Student: One valine, in a strand of this lysozyme inhibitor from Aliiroseovarius sp., touches both CDR1 and CDR3 of a nanobody.
The target is: MRIRFTAFAAACLTLAALPASADGVFSCTDRNQSLHFVFYGDGNQGGHMYMNNLQVAVLDTYRVNSISVRARVAGNTAPTEFVFNSSRQMVYVELGDTSTELCAASVRID
The starting nanobody is: DVQLQESGGGLVQAGGSLRLSCAASGSILNFFTIGWWRQAPGKEREFVARILVSILTDLADSVKGRFTISIDSAENTLALQMNRLKPEDTAVYYCFADRVGDYWGQGTQVTVSS

The two are predicted to dock like this:
């Protein structure tokens, strides 16, 4: 897996496409705003979150099984975890013991 | 650079209501988290409420049922509606945003008299 530095460029990345090196993408389909989650290394080598084509978070990720990746915002101490389920095509948010559907998503897995 | 400016603080009697607003430079919708923290005299700053990814609300247990957090996208502001205020809600309230880093407003004073 290779991480490209395209996510570090400030103004140029606000209009950029998702990083070409990403090998997993969940894109929310039931929202008025674009929300994308991208992953590297089959979900084991981190990721990014984009809202309206702006990177809003860096993710620590790990693959749980063939259909599920989990992520937390890097460096964030709050107990918020995202769950990406490719079989159900859903993104979930876990807040403490509560799991909530965040969005239905289109899924690209390379 | 993100700038946050709070408004709407003031003095209110117990049982009353107050609405805080936070204006942000740039779109209010482009944050991983945006919300409110508060600090009472002699106490540590504590979480009050947040909106995650412009969709999900999360409130501290001490304010559930009394406070409501919302985004007004037309005005590009974050709001905190505070109802049934108690003297223990007296604090400086800070707008907080997270977008690959933490941003804090300067705070607005809320004082609840008995």
């Amino acid at each position: 897996m290779r991480i490209r530095f395209t996510a570090f460029a400030a103004a140029c990345l606000t209009l950029a496409a998702l990083p070409a090196s990403a090998d997993g993408v969940f894109s929310c389909t039931d929202r008025n705003q674009s929300l994308h989650f991208v992953f590297y290394g089959d979900g084991n080598q981190g990721g990014h979150m984009y809202m309206n084509n702006l990177q809003v978070a860096v993710l620590d990720t790990y693959r749980v099984n063939s259909i599920s990746v989990r992520a937390r915002v890097a460096g964030n101490t709050a107990p918020t975890e995202f769950v990406f389920n490719s079989s159900r095509q859903m993104v979930y948010v876990e807040l403490g013991d509560t799991s909530t559907e965040l969005c239905a998503a289109s899924v690209r897995i390379d | 650079d993100v700038q946050l400016q709070e408004s709407g603080g003031g003095l209110v009697q117990a049982g009353g209501s107050l609405r805080l607003s936070c204006a942000a430079s740039g779109s209010i919708l482009n944050f991983f988290t945006i919300g409110w923290w508060r600090q009472a005299p002699g106490k540590e700053r504590e979480f009050v409420a947040r909106i995650l990814v412009s969709i999900l609300t999360d409130l501290a247990d001490s304010v559930k049922g009394r406070f409501t957090i919302s985004i007004d996208s037309a005005e590009n502001t974050l709001a905190l509606q505070m109802n049934r205020l108690k003297p223990e809600d007296t604090a400086v309230y800070y707008c907080f945003a997270d977008r690959v880093g933490d941003y804090w407003g300067q705070g607005t004073q809320v004082t609840v008299s008995s």
Numbering runs sequentially along each chain, with no antibody scheme. How firm is our evidence?

Tutor: The structures and effects on binding are all computed, so treat them as plausible estimates rather than measurements. That valine is the target's Val56. Edited residues are always the binder's, and their contact partners the target's. Each trial is compared with the baseline, the best design so far.

Student: What does Phe31Tyr do? This CDR1 phenylalanine only grazes the target's Met51.

Tutor: It is predicted to be neutral. Tyrosine also just brushes Met51, so its hydroxyl seems to add little.

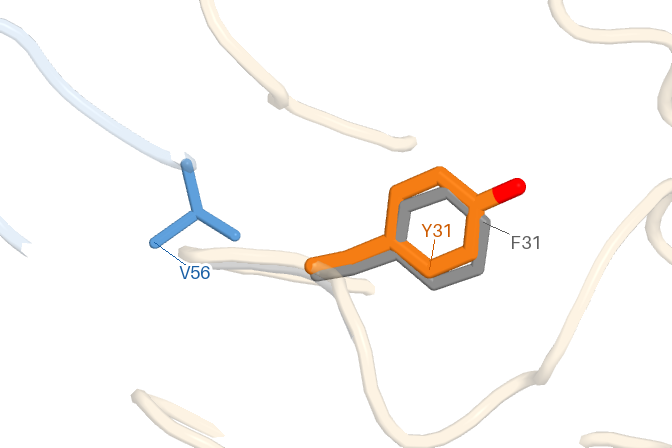
Phe31Tyr near the target's Val56, with the old side chain gray, the new one orange and target residues blue. Dashes in these pictures mark polar contacts in a single prediction; some don't hold up in repeat predictions, and the text doesn't count them.

Student: And Arg99Ser, in CDR3? The arginine rests against the target's Leu54 and Val56.

Tutor: Predicted affinity falls. Serine loses Leu54 and hardly reaches Val56. Arginine's long carbon stem probably serves as a hydrophobic contact here.

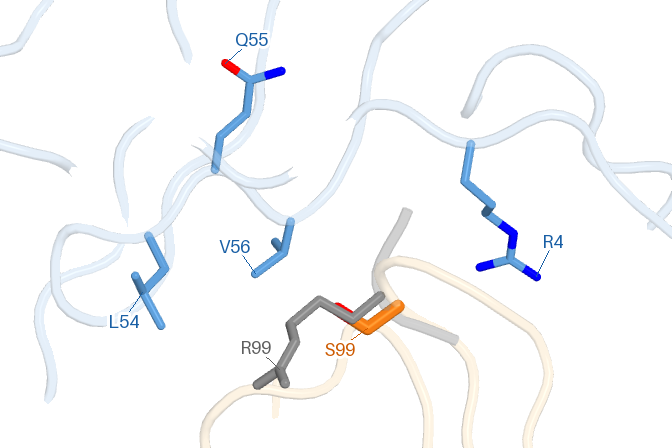
Arg99Ser with the target's Leu54, Gln55 and Val56.

Student: What about Asn30Phe with Arg50Leu? Asn30 hydrogen-bonds to the target's Asn52 and touches Leu54; Arg50 hydrogen-bonds to Thr80.

Tutor: The pair comes out far behind in the prediction, with no reliable placement on the target. Neither new side chain can hydrogen-bond, which may matter, but their effects cannot be separated.

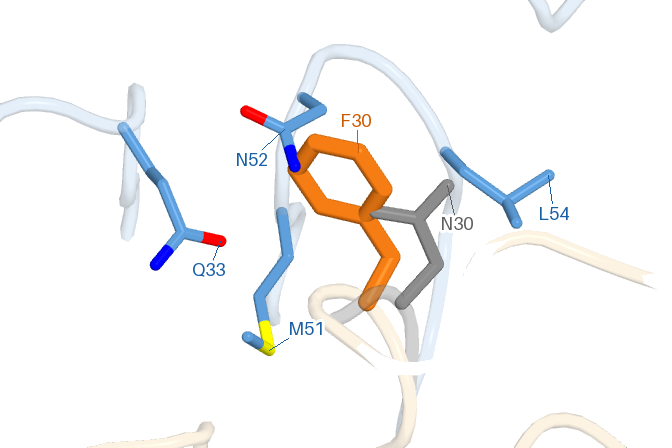
Asn30Phe laid onto the baseline pose, near the target's Asn52 and Leu54.

Student: Suppose Asn30Val accompanies Arg99Trp, changing the partners of the target's Asn52, Leu54 and Val56?

Tutor: That is a large predicted loss, again without a trustworthy pose. Valine lacks the amide and tryptophan is bulky and rigid; either could be responsible.

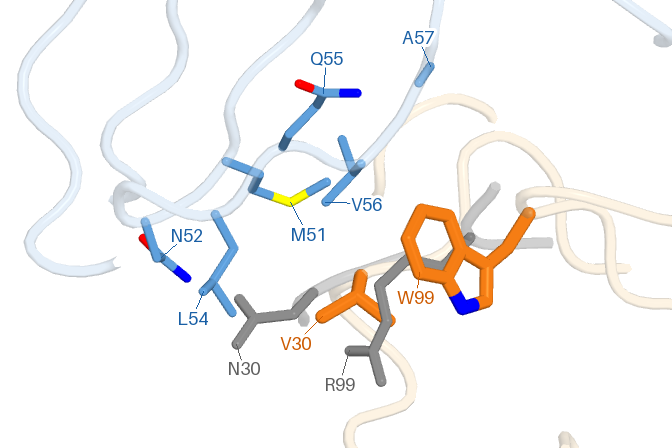
Asn30Val and Arg99Trp with the target's Asn52, Leu54 and Val56.

Student: In CDR2, Ser54 hydrogen-bonds to the target's Gln33, and Ile55 lies against Arg31 and Leu102. How do Ser54Asn and Ile55Arg fare?

Tutor: They rank higher and become the baseline. Asn54 keeps the Gln33 bond. Arg55 retains isoleucine's contacts, reaches Leu35 and forms a salt bridge with Asp30, despite the like charge of Arg31 nearby. The bridge plausibly helps, though neither edit is tested alone.

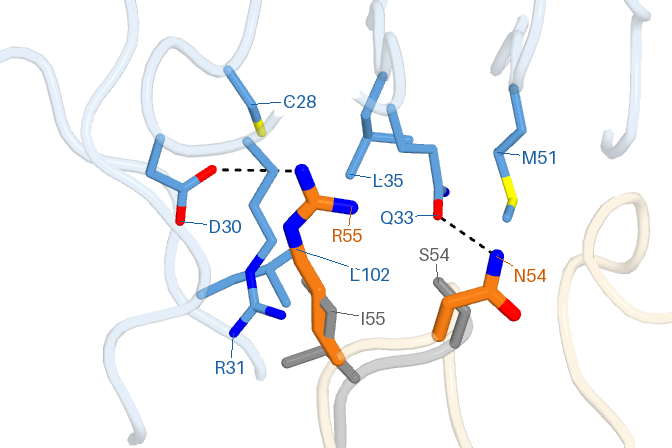
Ser54Asn and Ile55Arg with the target's Asp30, Arg31, Gln33 and Leu102.

Student: And Val100Tyr? The binder's valine touches Gln55 and Val56, and pairs backbone to backbone with the latter.

Tutor: Predicted affinity holds level. Tyrosine hydrogen-bonds to Gln55 and covers the target's strand through Val58, but the backbone pairing disappears, perhaps cancelling the benefit.

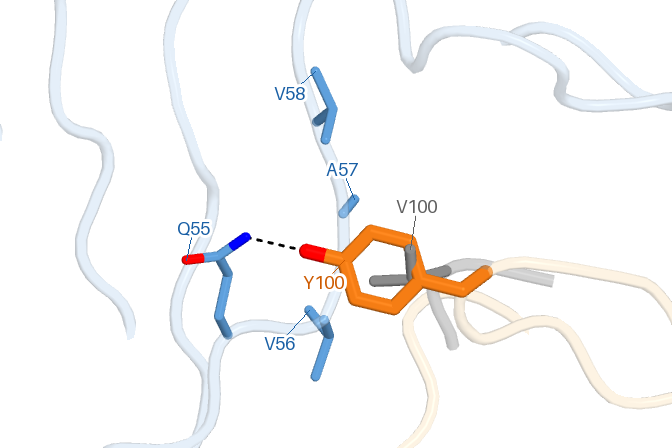
Val100Tyr along the target's Gln55, Val56, Ala57 and Val58.

Student: What of Phe32Asp with Phe96His? Phe32 sits among the target's Met49, Val56, Val73, Thr80 and Phe82, while Phe96 skims Thr77.

Tutor: They rank far lower, and no dependable pose emerges. Burying a charge in that greasy patch is probably costly, although the histidine may contribute.

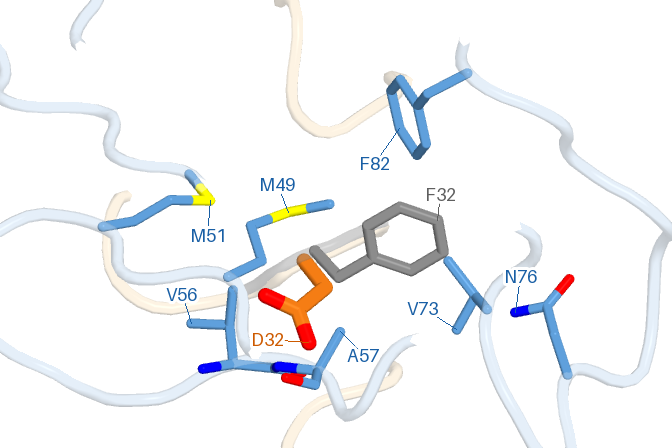
Phe32Asp laid onto the baseline pose, among the target's Met49, Val56, Val73 and Phe82.

Student: How about Asn54His with Arg99Asn? The old residues bond to the target's Gln33 and cover Leu54 and Val56, respectively.

Tutor: Predicted affinity falls sharply. His54 touches Gln33 without a hydrogen bond, and Asn99 reaches only Val56. Both losses may count.

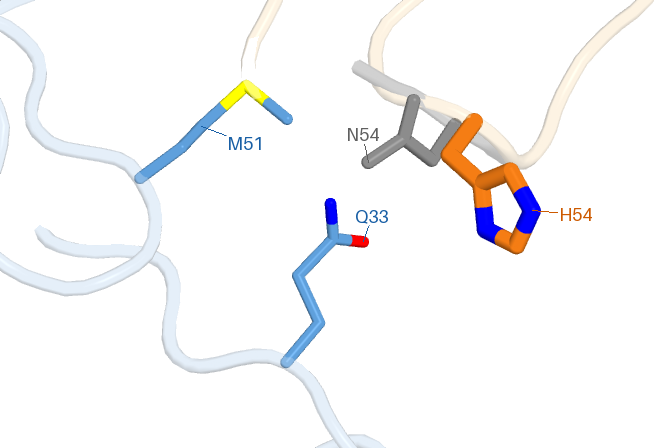
Asn54His beside the target's Gln33 and Met51.

Student: And Arg55Ile with Arg99Ile, replacing the arginines on the target's Asp30 and on Leu54 and Val56?

Tutor: The combination is predicted to be strongly deleterious. The salt bridge goes, and Ile99 misses Leu54, suggesting that hydrophobicity cannot substitute for reach.

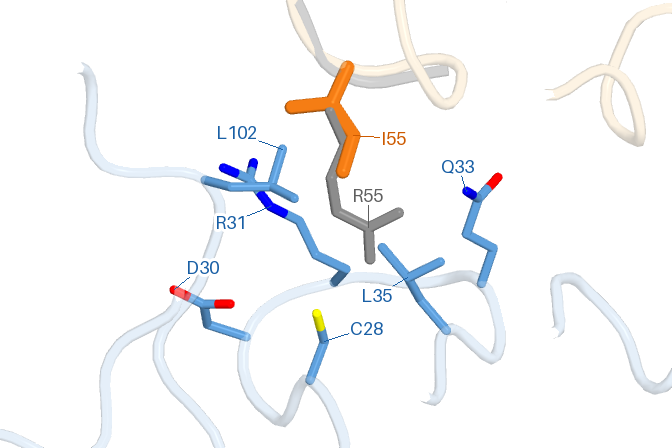
Arg55Ile with the target's Asp30, Arg31 and Leu102.

Student: The binder's Asp58 leans on the target's Leu95. What if Asp58Glu joins Arg99Asn, at the Leu54 and Val56 contact?

Tutor: This comes out behind in the prediction. Glu58 scarcely meets Leu95, and Asn99 again loses Leu54, the likelier cause given the serine result.

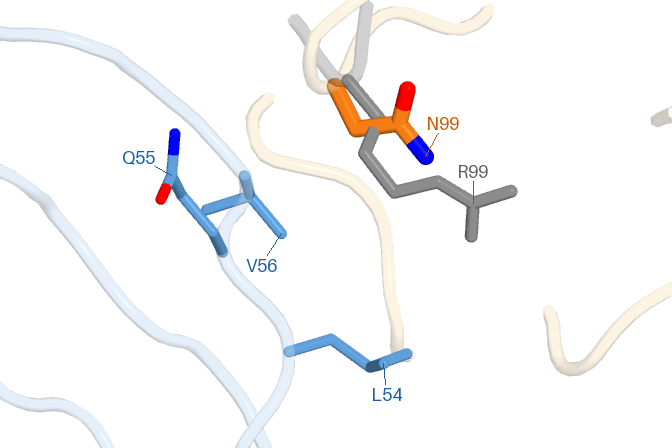
Arg99Asn beside the target's Leu54, Gln55 and Val56.

Student: What if Asp58Glu, at that Leu95 contact, instead joins Phe32Leu, in the patch around the target's Met49 and Phe82?

Tutor: That is a predicted gain, and both edits enter the baseline. Leu32 keeps Met49, Val56 and Val73 but leaves Thr80 and Phe82; Glu58 only brushes Leu95. Elsewhere the binder's Trp37 meets Thr77, Arg50 bonds to Pro79's backbone and Val53's backbone bonds to Gln33, while bonds to the target's Asn52 vanish. The nanobody may settle differently, but neither edit can take sole credit.

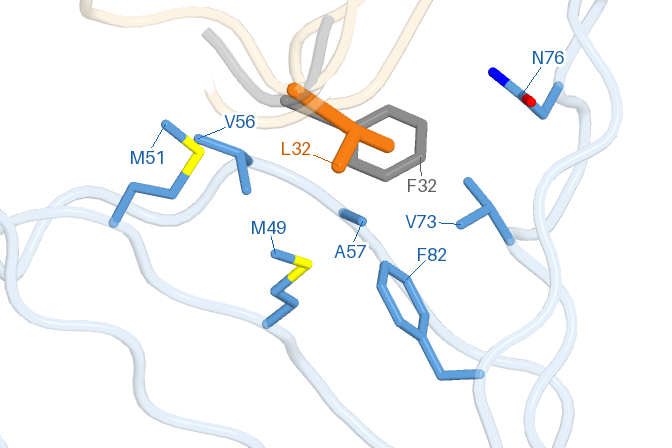
Phe32Leu among the target's Met49, Val56, Val73 and Phe82.

Student: What happens with Asp98Tyr? This CDR3 aspartate hydrogen-bonds to the target's Asn76.

Tutor: It ranks far lower, with no credible pose. As a lone edit, it suggests that a small polar group suits this spot and a large ring does not.

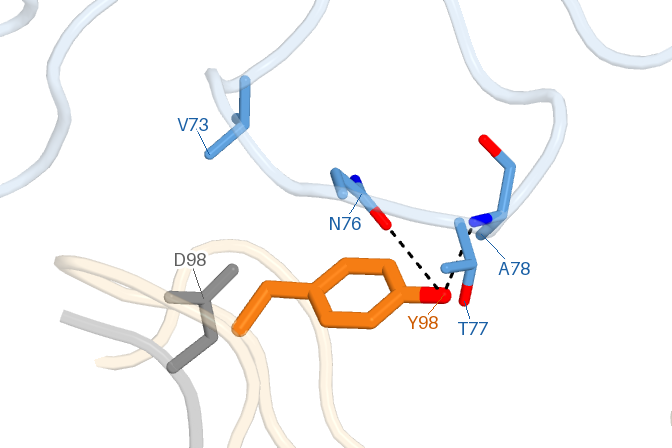
Asp98Tyr near the target's Asn76, Thr77 and Ala78.

Student: And Leu32Val with Arg99Tyr? Leu32 touches the target's Met49, Val56 and Val73; Arg99 still spans Leu54 and Val56.

Tutor: The predicted loss is large. Val32 no longer reaches Val73, Tyr99 misses Leu54, and the binder's Asn54 loses its Gln33 bond. Thinner packing at both edited sites is a likely explanation.

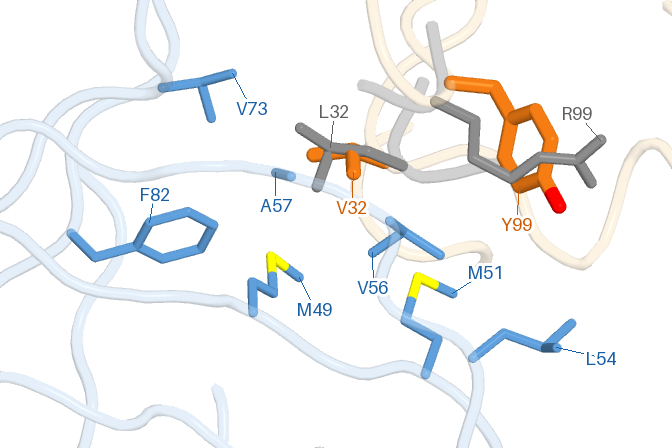
Leu32Val and Arg99Tyr with the target's Met49, Leu54, Val56 and Val73.

Student: The binder's Asp102 hydrogen-bonds to the target's Thr77. What does Asp102Glu change?

Tutor: The ranking stays about the same. Glutamate keeps that bond and adds packing and a bond to Thr77's backbone, so either acid appears to suffice.

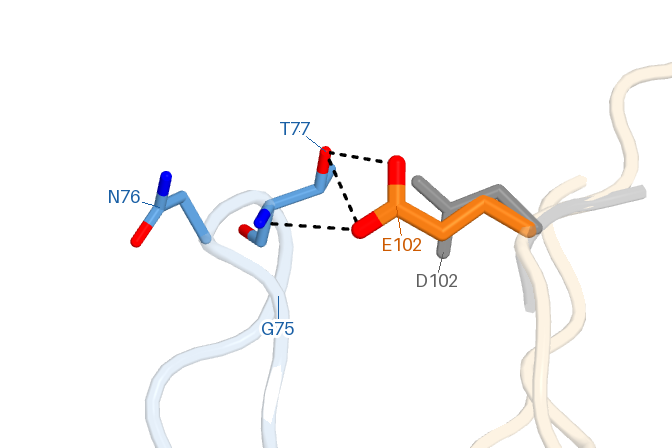
Asp102Glu beside the target's Asn76 and Thr77.

Student: What about Leu32Tyr with Arg55Thr? Leu32 occupies the Met49 patch, while Arg55 bridges to the target's Asp30 and bonds to Leu102's backbone.

Tutor: Together they are predicted to be neutral, so the baseline stands. Tyr32 adds Phe82; Thr55 gives up the bridge but hydrogen-bonds to Arg31 and touches Leu102. The salt bridge seems replaceable, at least in this combination.

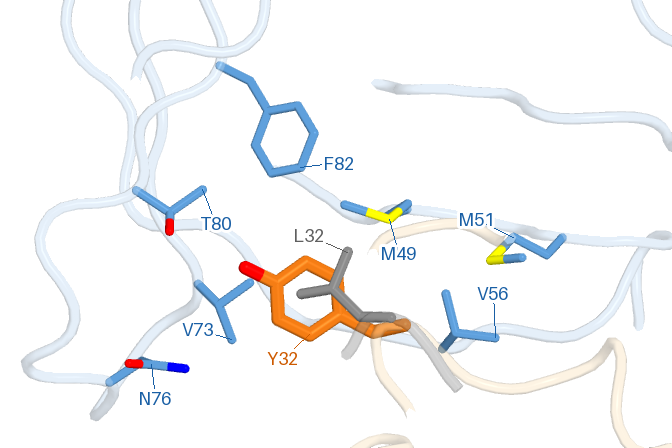
Leu32Tyr among the target's Met49, Val56, Val73 and Phe82.

Student: And Phe31Leu with Arg50Lys? Phe31 grazes the target's Met51; Arg50 lies on Ala78 and bonds to Thr80 and Pro79's backbone.

Tutor: Predicted affinity drops. Leu31 still grazes Met51, but Lys50 makes neither hydrogen bond. Positive charge alone probably cannot replace arginine's branched tip.

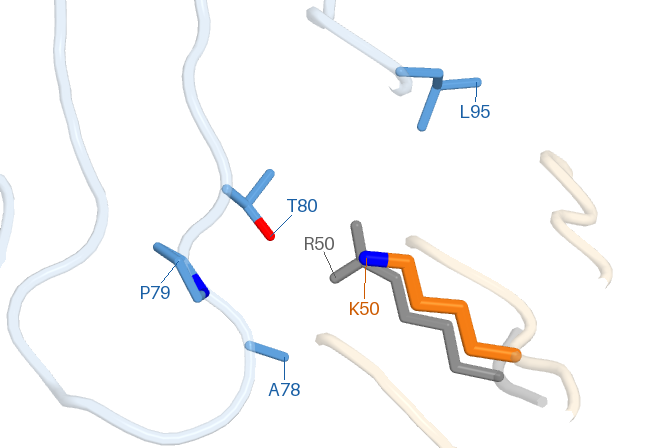
Arg50Lys with the target's Ala78, Pro79 and Thr80.

Student: How does Arg50Met, at those same contacts, do with Val53Met? Val53 bonds through its backbone to the target's Gln33.

Tutor: The pair ranks lower. Met53 keeps its bond and gains Leu35, Met49, Phe82 and Leu102. Met50 touches Ala78 and Leu95 without hydrogen bonding, and several binder contacts with Thr77 disappear. The extra packing apparently fails to compensate.

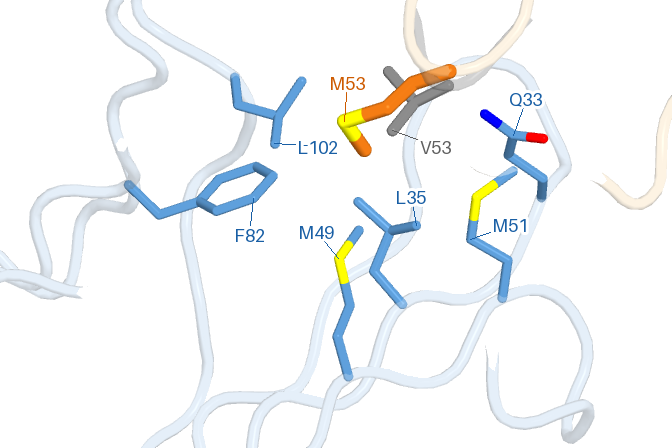
Val53Met among the target's Gln33, Leu35, Met49, Phe82 and Leu102.

Student: And Glu58Val, where the glutamate hardly meets the target's Leu95?

Tutor: Predicted affinity is essentially unchanged. Valine is just as distant, so this position seems peripheral.

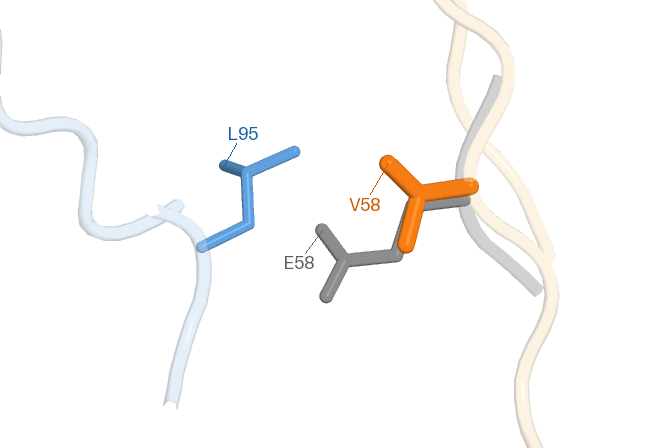
Glu58Val near the target's Leu95.

Student: What does Leu52Val do? This CDR2 leucine rests on the target's Thr80.

Tutor: It comes out ahead in the prediction and becomes the baseline. Val52 sits against Leu95 instead, and the binder's Leu56 gains Leu95 too. The smaller side chain may let the loop nestle closer there.

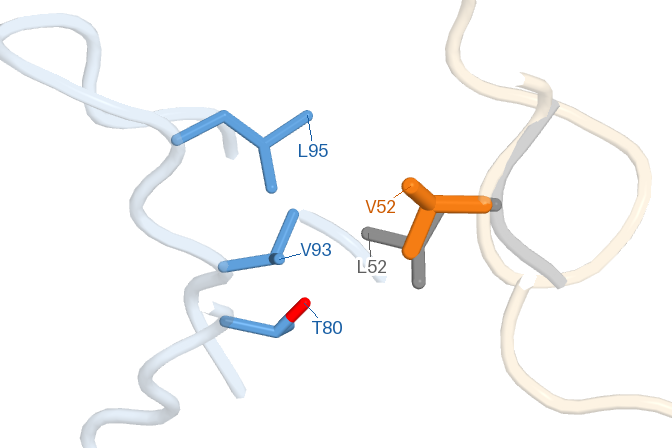
Leu52Val with the target's Thr80, Val93 and Leu95.

Student: Which design is best overall?

Tutor: The one carrying Phe32Leu, Leu52Val, Ser54Asn, Ile55Arg and Asp58Glu. It ranks far above the start, with a confidently predicted interface.
Its sequence is: DVQLQESGGGLVQAGGSLRLSCAASGSILNFLTIGWWRQAPGKEREFVARIVVNRLTELADSVKGRFTISIDSAENTLALQMNRLKPEDTAVYYCFADRVGDYWGQGTQVTVSS

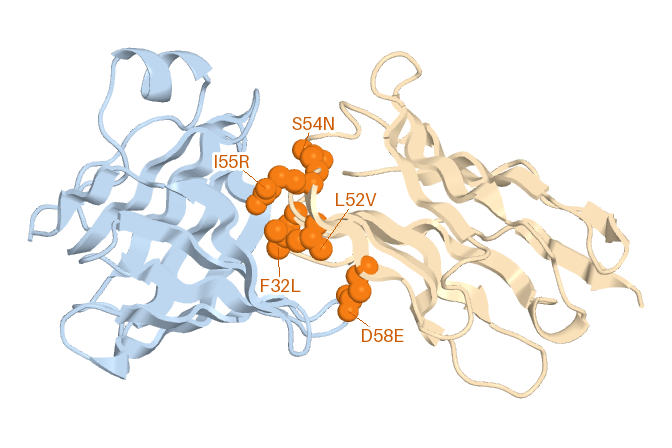
The final complex, with the target pale blue, the binder pale orange and side chains that differ from the start as orange spheres.

Student: So what does this target want from a binder?

Tutor: The predictions favor a sizeable, uncharged side chain at binder position 32, against the target's Met49, Val56 and Val73, and valine at 52, against Leu95. They favor arginine at 99, spanning the target's Leu54 and Val56, and at 50, bonding to Pro79 and Thr80. Hydrogen-bonding groups suit binder positions 54, 98 and 102, facing Gln33, Asn76 and Thr77. Position 55 accepts arginine toward Asp30, or threonine alongside the binder's Tyr32. Binder positions 31, 58 and 100 look tolerant.

The predictions disfavor replacing Arg50 or Arg99 and putting a large ring at 98. On the less certain evidence of paired edits, they also disfavor aspartate or valine at 32, histidine at 54 and hydrophobic replacements for Asn30.